# Mutating a minibinder against a rhodanese-like protein

The target is a rhodanese-like domain-containing protein from Coprococcus.

Target sequence: MAFQLISAREAESLMDHWEYVVIDLRNDRDYRKGHMQGALNLPYEFLDHYIEKLPKSRRYILYCSHGGASMLAGRRMSEQGLDVLSISGGILSYRGRLFV

Starting minibinder: MKRWRLVVLLEGEKEVLEIDAEVDVEVEEEGDEIKLRIGDEEFILNKKDGVQRLNADEEEEPDLVIFLIPRSKKLLKKAKELMKRIEEAVEKQ

Predicted starting complex, target first:
Amino acid sequence: MAFQLISAREAESLMDHWEYVVIDLRNDRDYRKGHMQGALNLPYEFLDHYIEKLPKSRRYILYCSHGGASMLAGRRMSEQGLDVLSISGGILSYRGRLFV
Amino acid sequence: MKRWRLVVLLEGEKEVLEIDAEVDVEVEEEGDEIKLRIGDEEFILNKKDGVQRLNADEEEEPDLVIFLIPRSKKLLKKAKELMKRIEEAVEKQ
């Protein structure tokens, strides 16, 4: 089952809607230096531990630094039945405001 | 009844501790603090310690998922102690 790729700009337009959960897959240090508004920090290395605990009623927007890890995570999450969007180019492609 | 879940991810030891119980819980969030009330017990979880909250439903609060991903061994020890206290409170219900 395929998941979808979106731009950082498209993600920004979706983030204000309740059903979307933004997940920052980077490590704690990168997250603390700046992340997209409201993003949860769920590092990719722990994916096997949290993936089954994510509510299926929500929609997920994933990002990492450049997009690689979020594509891998997105495929796995989609295979679990989750509705997933991955930010192409990661947070480094995002020109909007970052939060700390 | 509300379903409540706490996940503690153990960096370096690869241990996952989990509470997954149907229990009445009241949740309040103020700044960096998430307060849980279970029966007569109140627990304060701090977002700076790696605690994060995800609700399954905006309007009905049928499920509450809390992620705790400690960022150091000190925080992991604190999280284990807190989780044990929460488990005991849940079992009393």

All structures and binding changes here are computed predictions, with no measurement to confirm them.

## Trial 1: L9->W + L54->P

What do tryptophan in binder strand 1 and proline in strand 6 do?

Computed binding goes down sharply, and the starting design remains the incumbent. Its L9 touches target Y50, and its L54 nestles against target V21, L40 and P55. The variant cannot be placed reliably. Proline may disrupt the strand, though the mutations are not tested separately.

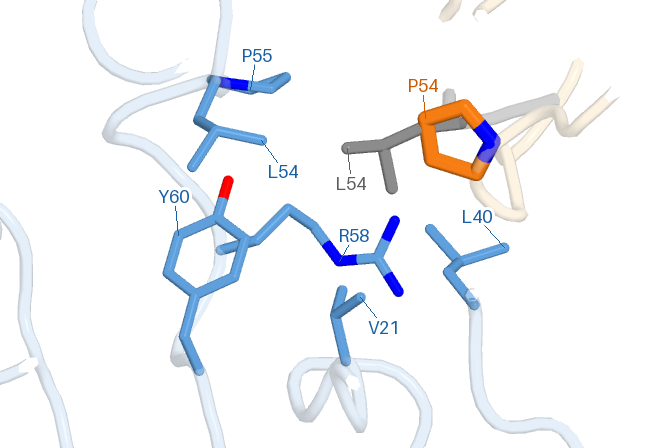
L54->P overlaid on the incumbent's pose near target V21, L40, L54, P55, R58 and Y60, with the old side chain gray, the new orange and target residues blue. Throughout, dashed lines are the polar contacts of just the one model drawn; the description keeps to bonds found in a majority of the models.

## Trial 2: L9->T + R71->N

How do smaller polar residues fare in strand 1 and a loop?

They bring a large predicted loss. T9 gives up leucine's contact with target Y50 and only grazes target K53. N71 hydrogen-bonds to target D28, where arginine makes a salt bridge. Less hydrophobic contact, weaker charge pairing or both could be responsible.

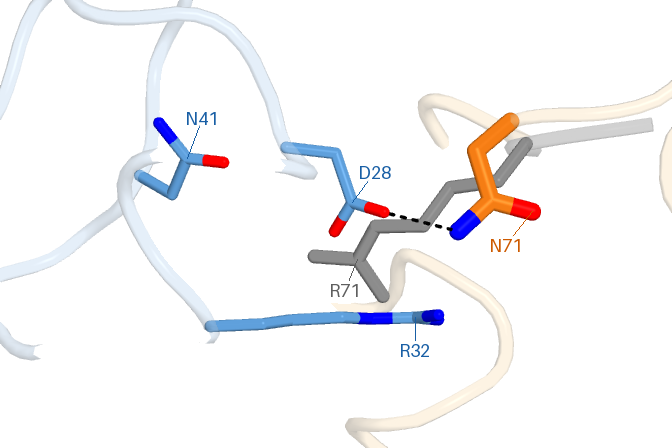
R71->N beside target D28, R32 and N41.

## Trial 3: L9->W + Q52->H

What if the tryptophan comes with histidine in strand 6?

Computed binding goes down. W9 reaches target F46 and H49 as well as Y50. H52 stays against target L40 but loses glutamine's contact with target N41, including a hydrogen bond to its backbone. The wider aromatic contact may not compensate for that bond.

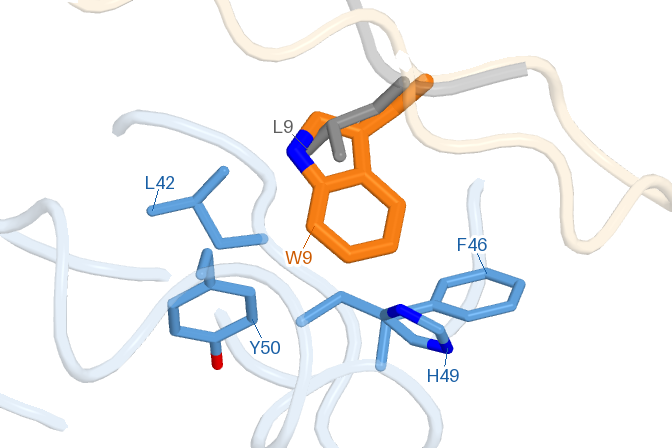
L9->W near target L42, F46, H49 and Y50, with the old binder overlaid on the new pose.

## Trial 4: E18->N + Q52->L

What follows from asparagine in strand 2 and leucine in strand 6?

The predicted loss is large, and no dependable pose emerges. In the incumbent, E18 pairs with target K53 and Q52 hydrogen-bonds to target N41. Neutral asparagine cannot form a salt bridge, and leucine's side chain cannot hydrogen-bond, so either mutation could be costly.

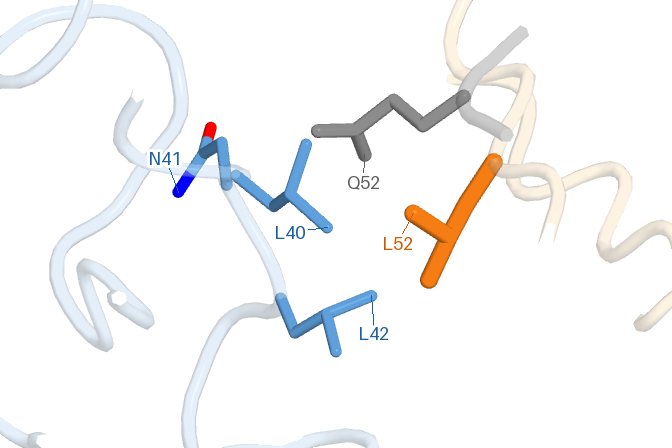
Q52->L beside target L40, N41 and L42.

## Trial 5: G12->A

Does adding a methyl group to a binder loop matter?

Yes, computed binding falls steeply and the pose becomes uncertain. G12 has no lasting target contact, so contacts do not explain this. The loop may need a backbone shape that glycine adopts more easily.

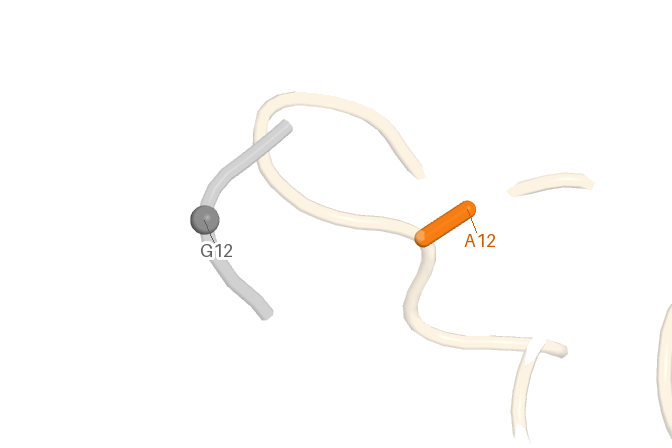
G12->A overlaid on the incumbent's pose, with no target residue close enough to draw.

## Trial 6: E11->F + D63->E

How about phenylalanine in strand 1 and a longer acid in strand 7?

Computed binding goes up sharply, and both mutations enter the incumbent. Where E11 touches only target F46, F11 meets F46, H49 and Y50. E63 newly reaches target P55, while binder F67 loses target Y50. A ring plausibly suits this aromatic patch better than a carboxylate, but neither mutation can be credited alone.

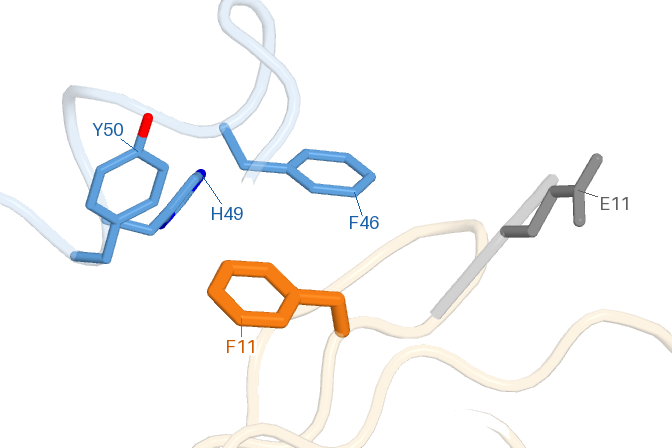
E11->F near target F46, H49 and Y50, with the old binder overlaid on the new pose.

## Trial 7: R53->Y

What does exchanging arginine for tyrosine in strand 6 do?

Computed binding stays about level, so the incumbent keeps R53. Both side chains merely brush target L40, which suggests that neither contributes much to the interface.

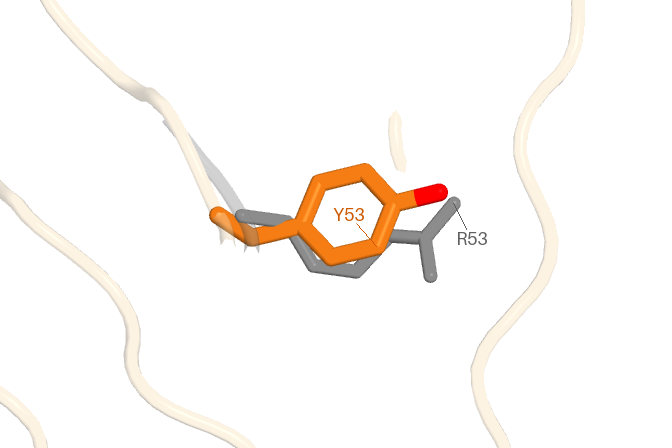
R53->Y, with no target residue close enough to draw.

## Trial 8: F67->L + I69->Y

What if strand 7 loses a ring and the following loop gains one?

A large predicted loss follows. L67 still touches target L42. Y69 rests against target D28, N41 and P43, whereas I69 only skims N41, L42, P43 and F46. The contacts offer no clear cause, though the bulky ring might shield D28 from water without balancing its charge.

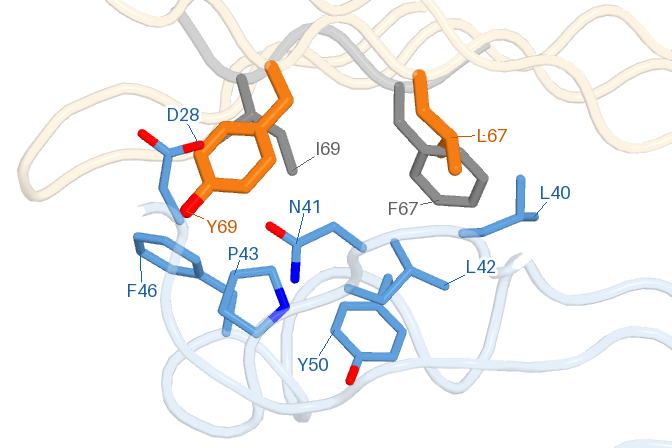
F67->L + I69->Y among target D28, L40, N41, L42, P43, F46 and Y50.

## Trial 9: R5->E

How does a charge reversal in strand 1 turn out?

Computed binding drops a long way. Binder R5 lies near the similarly positive target K53, so an acid looks attractive. Yet E5 finds no stable partner, the pose shifts, and binder E63 leaves target P55. Arginine may help maintain the binder's shape or orientation.

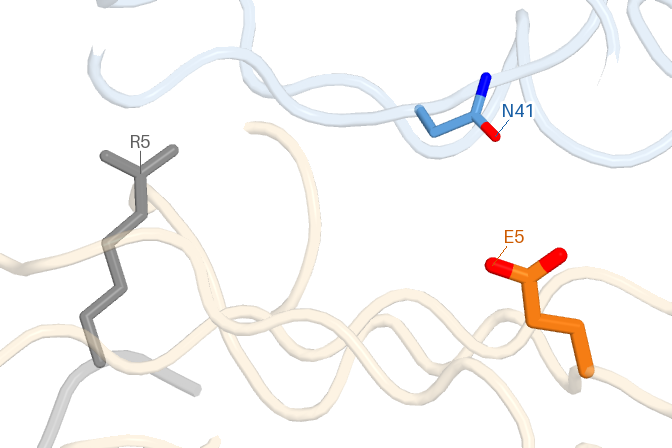
R5->E with target N41, the old binder overlaid on the new pose.

## Trial 10: A56->Q + R71->E

What comes of glutamine and glutamate at these loop positions?

The result is a large predicted loss, without a trustworthy pose. The incumbent's A56 lies against target P55 and R58, and its R71 forms a salt bridge with target D28. Glutamine may crowd the former site, and glutamate may repel D28.

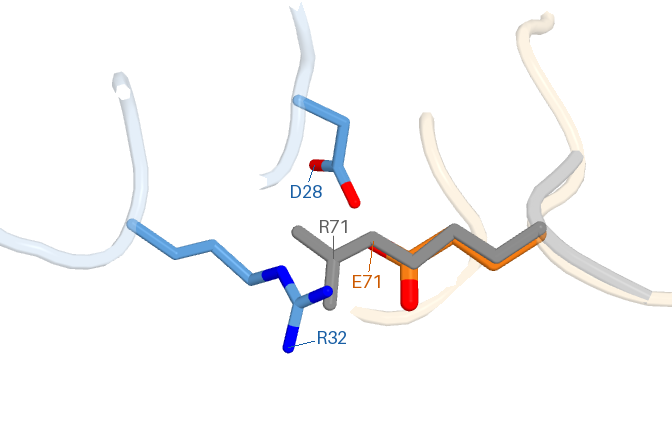
R71->E overlaid on the incumbent's pose near target D28 and R32.

## Trial 11: N55->D + A56->W

What about aspartate at the end of strand 6, with tryptophan next door?

Computed binding declines. D55 keeps the backbone hydrogen bond to target R58, but W56 touches target S57 in place of P55 and R58. Binder E63 and V65 also lose P55, suggesting that the large ring pushes this target loop away.

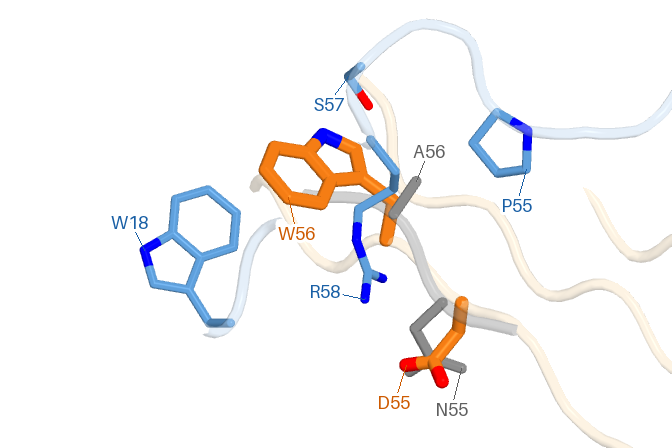
N55->D + A56->W beside target W18, P55, S57 and R58.

## Trial 12: R5->W

How does a large, uncharged ring fare at binder position 5?

It gives a steep predicted loss, and the binder's placement is unreliable. As with glutamate, removing the positive charge near target K53 brings no benefit. R5 seems to have a role that its target contacts do not reveal.

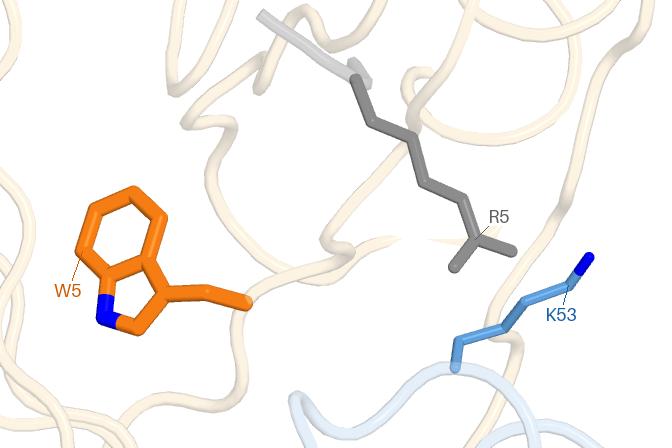
R5->W overlaid on the incumbent's pose near target K53.

## Trial 13: V16->L + N55->Y

What happens when side chains in strands 2 and 6 grow?

Computed binding goes down heavily. In the incumbent, V16 touches target H49 and N55 makes a backbone hydrogen bond to target R58. Crowding is possible at either site, but the variant has no convincing pose in which to check.

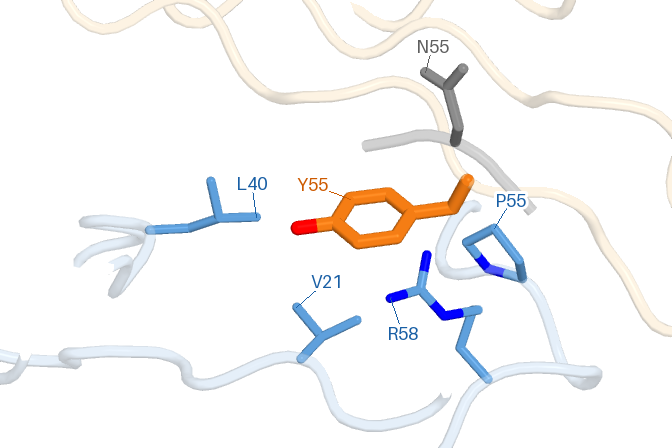
N55->Y overlaid on the incumbent's pose near target V21, L40, P55 and R58.

## Trial 14: I69->K

What does lysine do in the loop after strand 7?

It produces a predicted gain and joins the incumbent. Isoleucine makes only glancing contacts, while K69 lies along target N41 and P43, hydrogen-bonds to N41 and forms a salt bridge with target D28. Binder V16 also picks up target F46. A flexible chain with a positive tip appears well suited to reaching that acid.

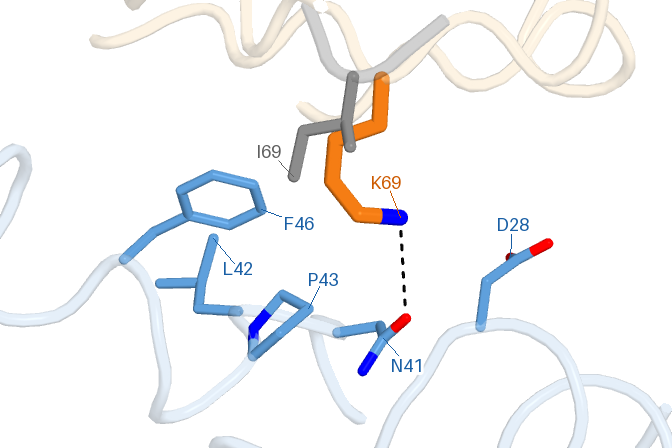
I69->K beside target D28, N41, L42, P43 and F46.

## Trial 15: V7->S + A56->R

How do serine in strand 1 and arginine after strand 6 combine?

Computed binding falls sharply. S7 retains little of valine's contact with target K53. R56 trades target P55 for contact and a hydrogen bond with target S57, and binder V65 loses P55 too. The lost nonpolar contacts may outweigh the new bond.

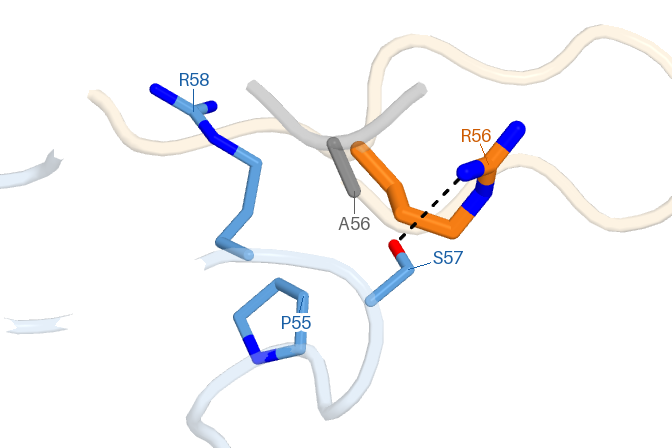
A56->R beside target P55, S57 and R58.

## Trial 16: F11->K + N55->L

What if strand 1 takes a lysine and strand 6 a leucine?

Computed binding is essentially unchanged, and the incumbent stands. K11 keeps target F46 but loses Y50. L55 settles against target V21 and P55 as binder L54 leaves them and L40, and the backbone hydrogen bond to target R58 passes to binder A56. Neighbors seem to exchange roles, although opposing effects of the mutations could also cancel.

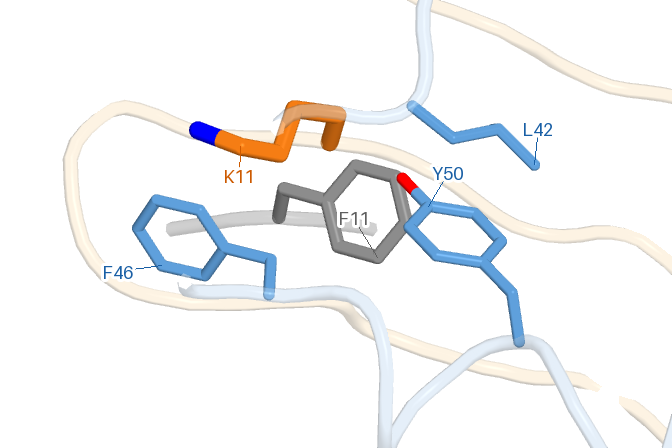
F11->K beside target L42, F46 and Y50.

## Trial 17: Q52->N + R71->E

What does a shorter amide in strand 6 do alongside a charge reversal in a loop?

Together they cause a large predicted loss. N52 keeps target L40 but no longer reaches N41. E71 forms a salt bridge with target R32, yet gives up the one with target D28 and sits near that like charge. Either change could account for the loss.

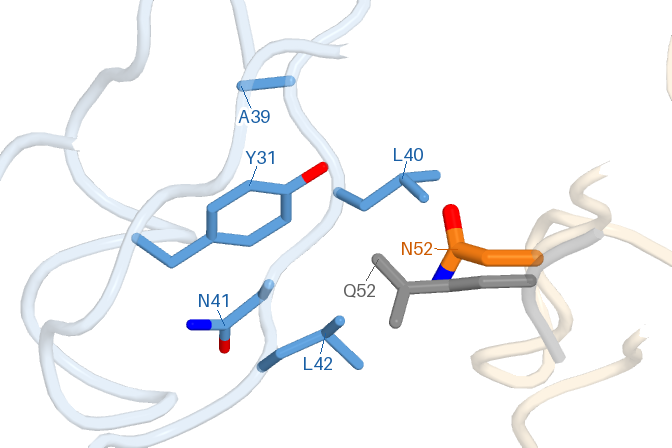
Q52->N among target Y31, A39, L40, N41 and L42.

## E11->F + D63->E + I69->K

Which design comes out best?

The incumbent from trial 14 does, with a large predicted gain over the start and a confidently modelled interface.

Final sequence: MKRWRLVVLLFGEKEVLEIDAEVDVEVEEEGDEIKLRIGDEEFILNKKDGVQRLNADEEEEPELVIFLKPRSKKLLKKAKELMKRIEEAVEKQ

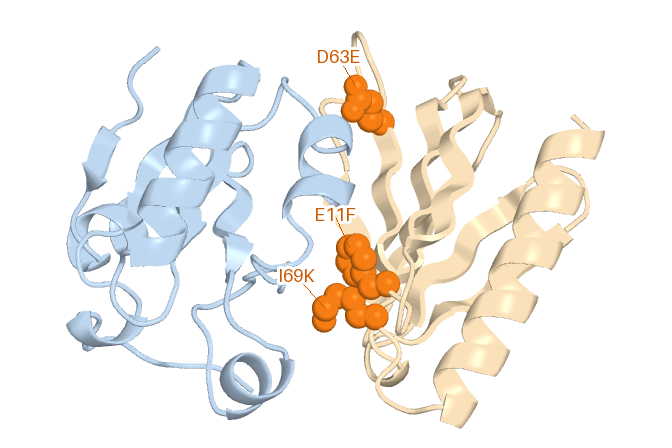
The final complex, with the target pale blue, the binder pale orange and side chains that differ from the start as orange spheres.

What does this target want from a binder?

The predictions favor a hydrophobic center with polar anchors around it. Binder L9, F11 and V16 cover the target's F46, H49 and Y50 patch, although lysine at 11 is tolerated alongside N55->L. Binder F67 meets target L42, while binder L54, A56, E63 and V65 gather around target P55.

Among the anchors, they favor positive side chains at binder 69 and 71 facing target D28, and glutamine at 52 reaching the backbone of target N41. Target K53 rests against binder V7 and pairs with the binder's acids E18 and D20.

They disfavor replacing binder G12 or R5, even though one lacks steady contacts and the other sits near a like charge. Evidence from paired mutations, which is less certain, also argues against proline at 54, bulky residues at 56, small polar residues at 7 or 9, and giving up Q52 or R71.